Interviewer: The target is cysteine proteinase inhibitor 8 from Striga asiatica, and the site spans its strands, nearby loops and a little helix.

Target sequence: MSCCGSSSSCSVGSSGRVPWKPILKPRDSKVVGFGKFAASEYSKTMASNNEYLDFKSVTQGATRQVGSRLYVWIEIRARDLGHGGSTDRWRMDLYEEGGEKYLTSATKINN

Starting antibody Fv: VH: QVQLVQSGGGVVQPGRSLKLSCLASGYNVGKHYLNWVKQRPGRGLEWIGRIHFGIDDIHYNQDFKDRFTISRDKSKNTLYLQMNSLRPEDTAVYYCARTGTYGLEDWGQGTLVTVSS VL: DIQMTQSPSTLSASVGDRVTITCKASENIFNQLSWYQQKPGKAPKLLIYGASNLQTGVPSRFSGSGSGTDFTLTISSLQPDDFATYYCGQYDFESTTFGQGTKVEVK

Here is the predicted structure of the unmutated complex.
Amino acid sequence: MSCCGSSSSCSVGSSGRVPWKPILKPRDSKVVGFGKFAASEYSKTMASNNEYLDFKSVTQGATRQVGSRLYVWIEIRARDLGHGGSTDRWRMDLYEEGGEKYLTSATKINN
Amino acid sequence: QVQLVQSGGGVVQPGRSLKLSCLASGYNVGKHYLNWVKQRPGRGLEWIGRIHFGIDDIHYNQDFKDRFTISRDKSKNTLYLQMNSLRPEDTAVYYCARTGTYGLEDWGQGTLVTVSS
Amino acid sequence: DIQMTQSPSTLSASVGDRVTITCKASENIFNQLSWYQQKPGKAPKLLIYGASNLQTGVPSRFSGSGSGTDFTLTISSLQPDDFATYYCGQYDFESTTFGQGTKVEVK
């Protein structure tokens, strides 16, 4: 536990954890970059299933900086070109560290 | 389709160690975290930690980090929980569970561990 | 740590009743909330993910709502199969925290 204005180190947030920051500009080039990375990375791992995601947009998300690691979750719109489907919503979890991005989860959101 | 098959439980004396296993199949194991969850008899769910099979990224509930170690063997698609210095309060059913997008989508059948003298 | 507080702890109900269970997070978790059902001797089962999305195979009488800090699970018309314990849980890349559970039992 930490507090601001004392002799000990301070942290942000009520319990000392860094809070998630909402993505306020989902069309920002950096945010779009996360979306394109996630769709591309998913497509690489699913090529054997003929799944290829065509990224369309980021609809919402948040980021959280913890030390050297930036955690990112985003919801994106993407179309599976391999199966000719309509544009669907996908939840993509990733983090960035040391200039590299890592996709940790990718899931189609069912309605 | 997704299957998480658990093994390795039993009755042990306090102070001893035990290693639990969870064999994963039916999905791309390298794309997901697998978790351990503890449930004491008649009590709620308590998350122990998780490890990502592809990236080797691991996180712990601080309450367990000093005595419990999570590991995996990618060639066997198997998740492990090493439990050391066992105490009576470690008596519980232990579940492995796969992280989906927002939560724990698929669960193993549970493994009972009983710590008693 | 994010704390998840469920209410009520126990709920007595009859078949056909509308059942509502609430879950409150100690900080904004957006829609990163899931609901689980557990019957005695069985593993938990995911019902609702992303606060409001119904998991495949879950009956449509189950629904979830809320965002931010306040979340609700609703069973529109309770069936005999629905007597069980329900948990909310939040996902944060580094941790997961569950509510203490709500037991729905026969009135």
């Amino acid at each position: 536990m930490s507090c601001c204005g004392s002799s000990s180190s301070c942290s942000v947030g009520s319990s000392g954890r860094v809070p998630w920051k909402p993505i306020l500009k989902p069309r920002d080039s950096k945010v779009v970059g996360f979306g394109k990375f996630a769709a591309s990375e998913y497509s690489k791992t699913m090529a054997s299933n003929n799944e290829y995601l065509d990224f369309k947009s980021v609809t919402q998300g948040a980021t959280r900086q913890v030390g050297s690691r930036l955690y990112v979750w985003i919801e994106i719109r993407a179309r599976d070109l391999g199966h000719g489907g309509s544009t669907d919503r996908w939840r993509m979890d990733l983090y960035e560290e040391g200039g590299e991005k890592y996709l940790t989860s990718a899931t189609k959101i069912n309605n | 389709q997704v299957q998480l098959v658990q093994s390795g439980g039993g009755v042990v004396q306090p102070g001893r160690s035990l290693k639990l296993s969870c064999l994963a199949s039916g999905y791309n194991v390298g794309k997901h975290y697998l978790n351990w969850v503890k449930q004491r008899p008649g009590r709620g769910l308590e998350w122990i930690g998780r490890i990502h099979f592809g990236i080797d990224d691991i996180h712990y509930n601080q309450d367990f980090k000093d005595r419990f170690t999570i590991s995996r063997d990618k060639s066997k698609n198997t998740l492990y929980l090493q439990m050391n210095s066992l105490r009576p309060e470690d008596t519980a059913v232990y579940y492995c569970a796969r992280t989906g997008t927002y939560g724990l989508e698929d669960w193993g059948q549970g493994t009972l561990v009983t710590v008693s003298s | 740590d994010i704390q998840m507080t469920q209410s009520p702890s126990t709920l007595s109900a009859s078949v056909g009743d509308r059942v509502t269970i609430t879950c409150k997070a100690s900080e904004n978790i957006f829609n990163q909330l899931s609901w689980y059902q557990q019957k005695p001797g069985k593993a938990p089962k995911l019902l609702i993910y992303g606060a409001s999305n119904l998991q495949t195979g879950v009956p449509s009488r189950f629904s979830g709502s809320g965002s931010g800090t306040d979340f609700t699970l609703t069973i529109s018309s309770l069936q005999p199969d629905d007597f069980a314990t329900y948990y909310c849980g939040q996902y944060d890349f580094e941790s997961t925290t569950f509510g203490q559970g709500t037991k729905v039992e026969v009135k």

Designer: All structures and binding effects here are computed, not measured. Numbering is sequential along each chain. Binder residues carry VH or VL; the rest are the target's.

Interviewer: What does VH D57->F/VH T101->L do?

Designer: Predicted affinity decreases sharply, with no reliable pose. Hydrophobic replacements cannot keep the CDR-H2 aspartate's salt bridge to R69 or the CDR-H3 threonine's hydrogen bond to T107, though either mutation could be responsible.

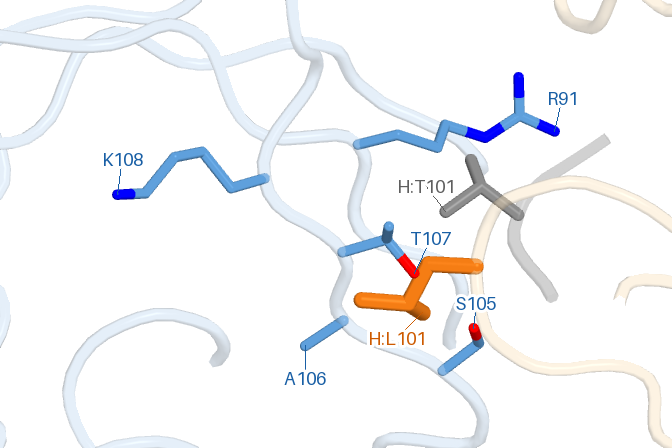
VH T101->L overlaid on the earlier pose near R91 and T107, with the old side chain gray, the new orange and target residues blue. Only one of the repeated predictions is pictured each time, with dashes for its possible hydrogen bonds; the description keeps to bonds found in a majority of the models.

Interviewer: And VH Y33->Q/VH D57->N?

Designer: Again predicted affinity decreases greatly, and placement is uncertain. CDR-H1 loses the ring that rests on T104, and asparagine lacks the charge to pair with R69.

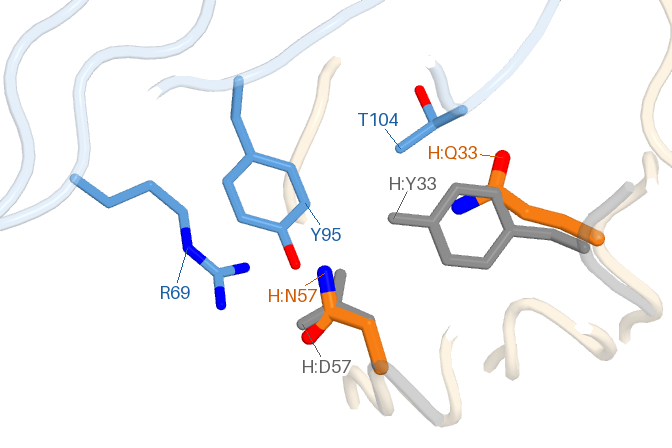
VH Y33->Q/VH D57->N overlaid on the earlier pose near R69 and T104.

Interviewer: What about VH I55->L/VH T101->A?

Designer: Predicted affinity increases, making this the incumbent. The CDR-H2 leucine keeps Y102 but leaves T104, while alanine still touches R91 and T107 without threonine's hydrogen bond. These contacts don't explain the gain.

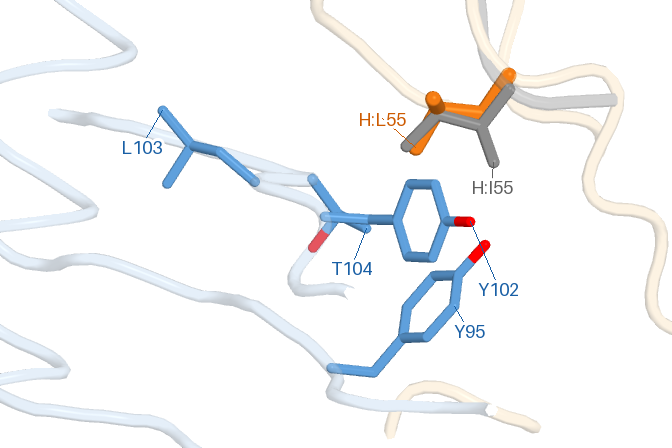
VH I55->L beside Y102 and T104.

Interviewer: How does VL N53->R/VL F93->Y fare?

Designer: Predicted affinity decreases. Replacing a peripheral CDR-L2 asparagine, arginine reaches I109 but approaches R89, which may repel it. The CDR-L3 tyrosine hydrogen-bonds to T104 and the L94 backbone, yet gives up phenylalanine's contact with W73.

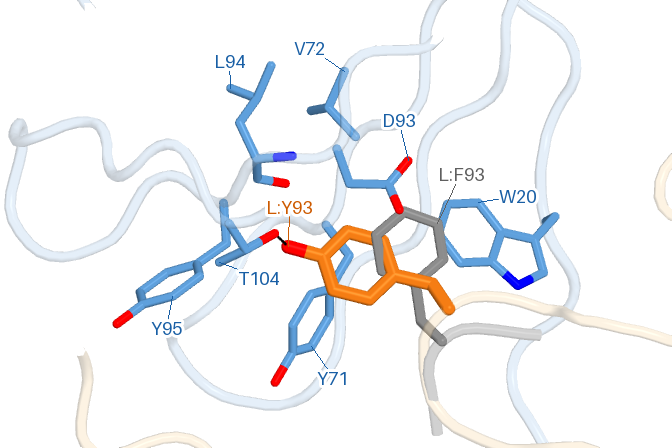
VL F93->Y among W20, Y71, L94 and T104.

Interviewer: And VH A101->S/VH Y102->F, in CDR-H3?

Designer: Predicted affinity barely changes, so the incumbent stays. Serine adds hydrogen bonds to S105 and T107, while phenylalanine loses the bond to E75 and meets I109. The effects may cancel, or each be small.

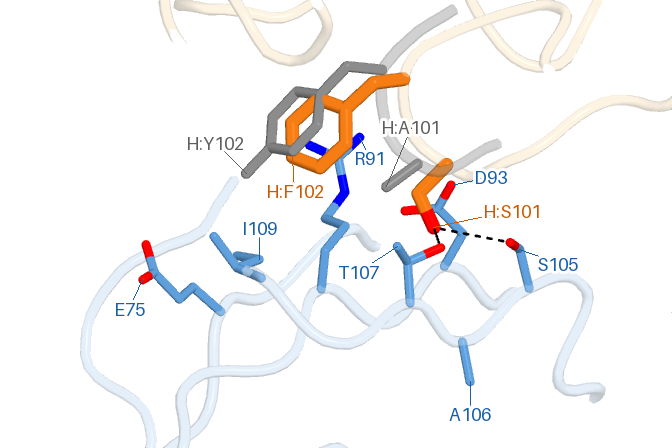
VH A101->S/VH Y102->F near E75, R91, S105 and T107.

Interviewer: What happens with VH H52->Y/VL F93->Y?

Designer: There is a large decrease in predicted affinity, without a dependable pose. The CDR-H2 histidine sits against T104 and hydrogen-bonds to its backbone, a fit that bulkier tyrosine may disrupt.

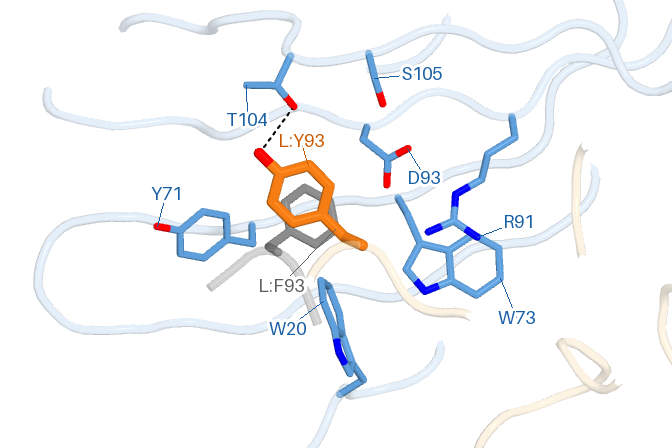
VL F93->Y near W20, Y71 and W73.

Interviewer: And VH A101->Q/VL D92->Y?

Designer: Predicted affinity decreases steeply, leaving the new contacts uncertain. The CDR-L3 aspartate pairs with R17 and R64 and hydrogen-bonds to W20. Tyrosine removes that charge, and glutamine may crowd alanine's spot against R91 and T107.

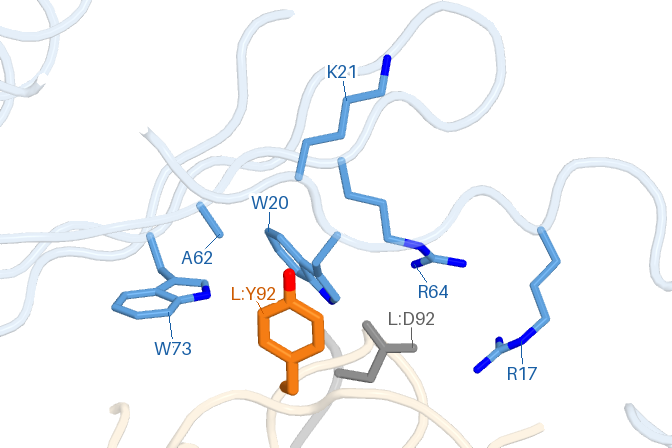
VL D92->Y overlaid on the earlier pose near R17, W20 and R64.

Interviewer: What of VH Y33->A/VL F30->Y?

Designer: This variant's predicted affinity decreases sharply, and it cannot be placed reliably. Alanine removes the ring against T104, while the added CDR-L1 hydroxyl may suit the nonpolar W20, P22, A62 and W73 patch poorly.

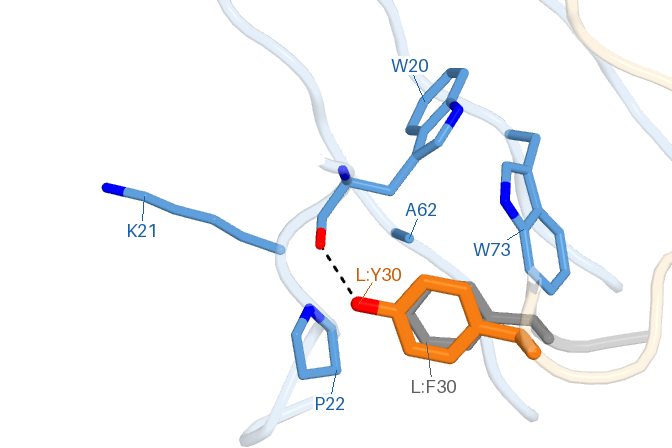
VL F30->Y among W20, P22, A62 and W73.

Interviewer: And VH F53->L/VH G100->L?

Designer: Predicted affinity increases, and both mutations carry forward. Where glycine only grazes S105 and T107, the CDR-H3 leucine rests against T107, plausibly burying more surface. VH position 53 makes no lasting contact either way, but could contribute indirectly.

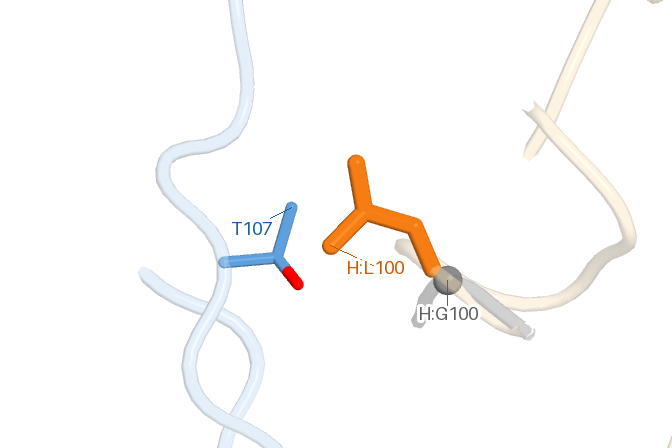
VH G100->L beside T107.

Interviewer: How about VH L55->F/VL N31->T?

Designer: Predicted affinity decreases. Phenylalanine extends the contact from Y102 to L103 and T104, but threonine loses the CDR-L1 asparagine's hydrogen bond to E75, which may matter more.

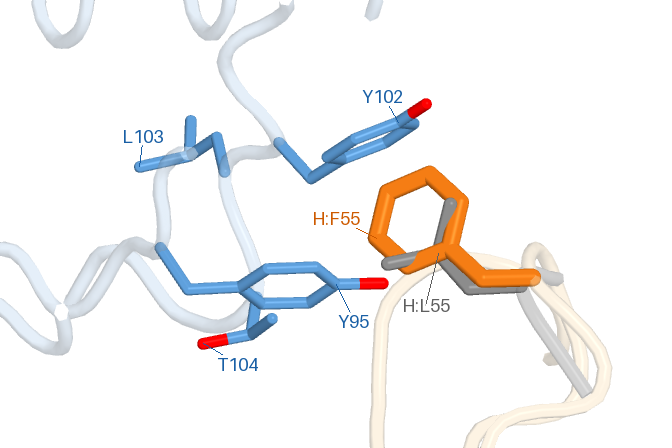
VH L55->F beside Y102, L103 and T104.

Interviewer: And VH Y102->F/VL S95->N?

Designer: Predicted affinity holds about level, and neither is kept. The ring stays on R91 while losing E75 and I109, suggesting its hydroxyl is dispensable. Neither residue at VL position 95 engages the target steadily.

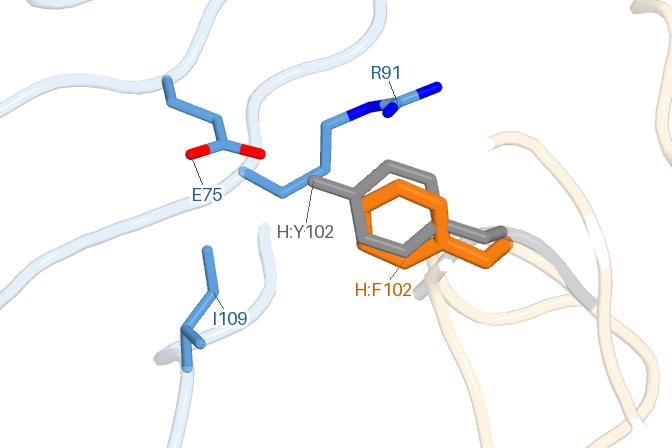
VH Y102->F near E75, R91 and I109.

Interviewer: What does VH K31->N/VL Q32->M give?

Designer: Essentially unchanged predicted affinity, so the incumbent stands. Asparagine loosens CDR-H1's contact with T45. In CDR-L1, methionine trades glutamine's hydrogen bonds to W73 and R91 for packing against both and W20, perhaps an even exchange.

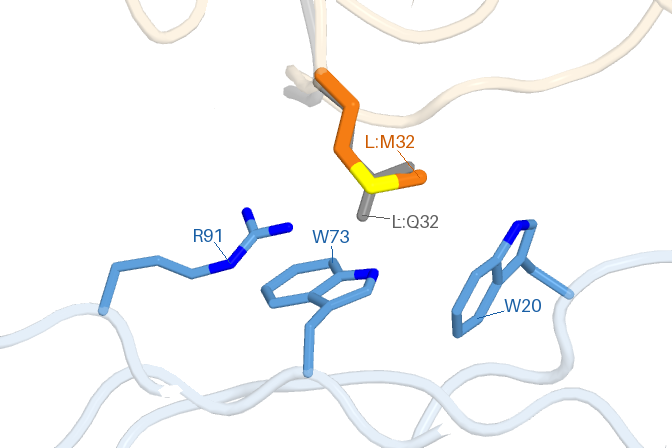
VL Q32->M among W20, W73 and R91.

Interviewer: And VL N31->Y/VL Q32->L?

Designer: Predicted affinity decreases greatly. Tyrosine keeps the E75 bond and adds contact with Q60 and W73. Leucine touches W73 without glutamine's hydrogen bonds, and VH L100 leaves T107. The contacts don't readily explain so large a drop.

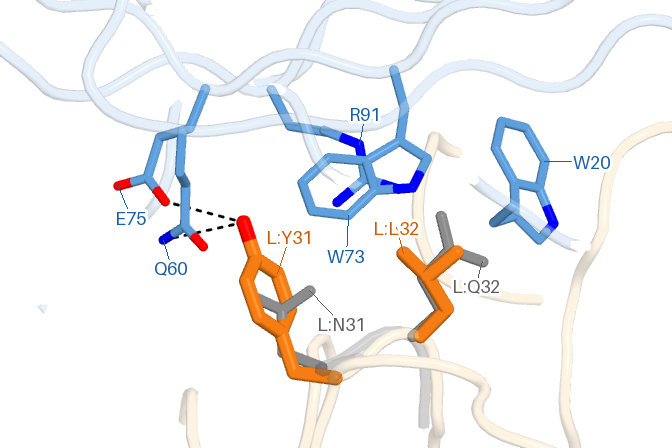
VL N31->Y/VL Q32->L near Q60, W73 and E75.

Interviewer: What about VH D57->T/VL N31->Q?

Designer: A large decrease in predicted affinity, with a shifted pose. Threonine swaps the R69 salt bridge for a bond to the T104 backbone, glutamine loses E75, and VH Y33 and VH H52 lose their respective packing and hydrogen bond with T104. The original polar pairs may hold the binder in register.

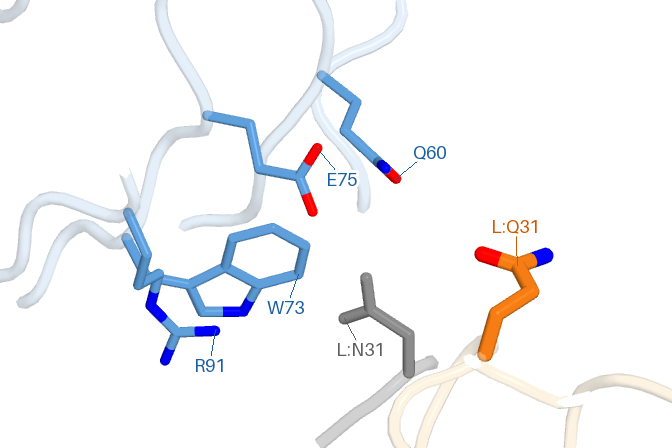
VL N31->Q near Q60 and E75.

Interviewer: And VL D92->L/VL F93->W?

Designer: Predicted affinity decreases. Leucine lies against W20 but forfeits the salt bridges to R17 and R64, while tryptophan reaches L94 and T104 and leaves W73. Added bulk seems a poor substitute for charge pairing.

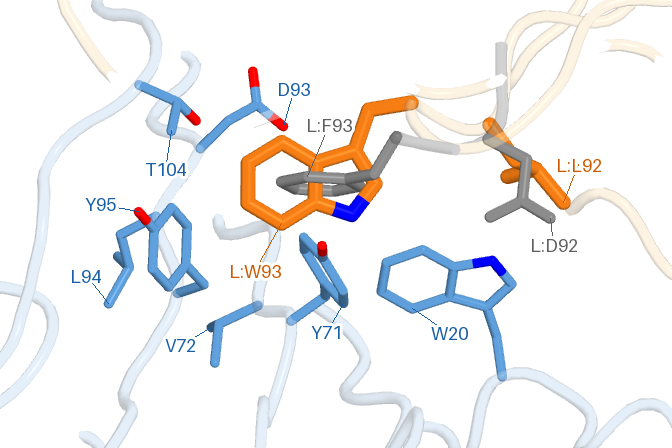
VL D92->L/VL F93->W near W20, Y71, L94 and T104.

Interviewer: How does VH L55->F/VL Q32->S compare?

Designer: Predicted affinity is about the same, leaving the incumbent in place. Phenylalanine again adds L103 and T104, while the short serine gives up glutamine's bonds to W73 and R91. Elsewhere, VH H52 loses its T104 bond and the VH A101 backbone gains one to S105.

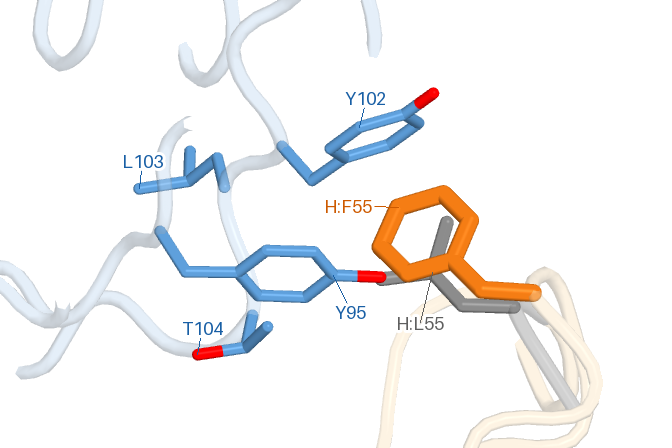
VH L55->F near Y95, Y102, L103 and T104.

Interviewer: And VH E105->F/VL Q32->S?

Designer: Predicted affinity increases, giving a new incumbent. Phenylalanine only brushes T107, replacing a CDR-H3 glutamate with no stable contact. Serine again sheds glutamine's bonds, and the VH A101 backbone bond to S105 reappears. Since those changes also occur in the previous variant, the contacts leave the gain unexplained.

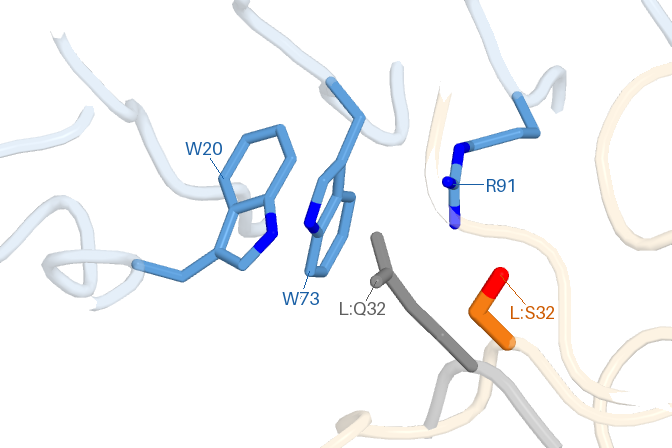
VL Q32->S near W20, W73 and R91.

Interviewer: What about VH Y33->E/VH Y102->D?

Designer: Predicted affinity decreases. Glutamate loses the packing on T104, and aspartate loses E75 and I109, scarcely reaching R91. The VL E94 salt bridge to R64 also goes. Small acids probably cannot cover the surfaces these rings do.

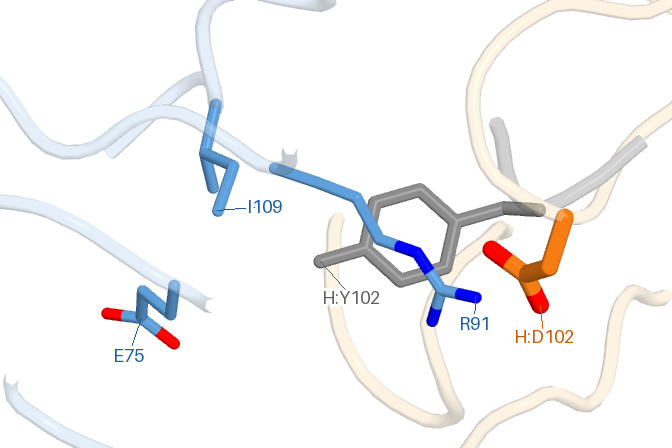
VH Y102->D near E75, R91 and I109.

Interviewer: Which design is best overall?

Designer: The one carrying VH F53->L/VH I55->L/VH G100->L/VH T101->A/VH E105->F/VL Q32->S. Its predicted affinity increases greatly over the start, and its interface is modelled with confidence.

Its sequence: VH: QVQLVQSGGGVVQPGRSLKLSCLASGYNVGKHYLNWVKQRPGRGLEWIGRIHLGLDDIHYNQDFKDRFTISRDKSKNTLYLQMNSLRPEDTAVYYCARTLAYGLFDWGQGTLVTVSS VL: DIQMTQSPSTLSASVGDRVTITCKASENIFNSLSWYQQKPGKAPKLLIYGASNLQTGVPSRFSGSGSGTDFTLTISSLQPDDFATYYCGQYDFESTTFGQGTKVEVK

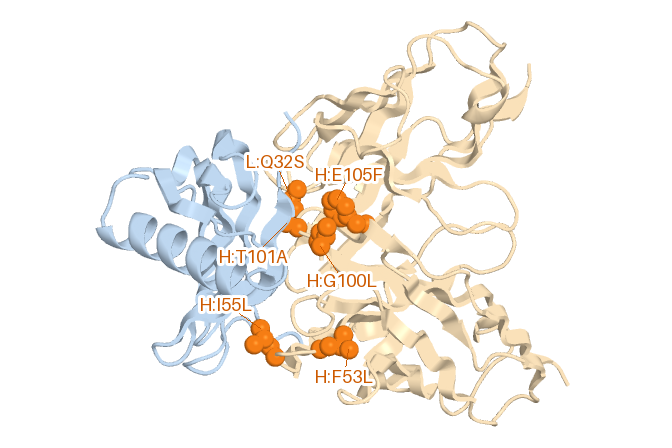
The final complex, target pale blue and binder pale orange, with side chains that differ from the start as orange spheres.

Interviewer: So what does this target want from a binder?

Designer: The predictions favor aromatic rings on its exposed aromatic patch, with VL F30 and VL F93 against W20 and W73. They favor acids facing its arginines: VH D57 at R69, VL D92 and VL E94 at R64, and VL E27 at R17. VH Y33 and VH H52 cover T104, VL N31 hydrogen-bonds to E75, and VH position 102 suits a ring against R91, with or without a hydroxyl.

They also favor a small residue at VH position 101 and accommodate hydrophobic ones at VH positions 55, 100 and 105, while VL position 32 can do without glutamine's hydrogen bonds. Because the mutations come in pairs, these individual preferences are inferences. The changes to avoid appear to be neutralizing the paired acids, stripping or enlarging the rings that carry the interface, and placing positive charge near R89.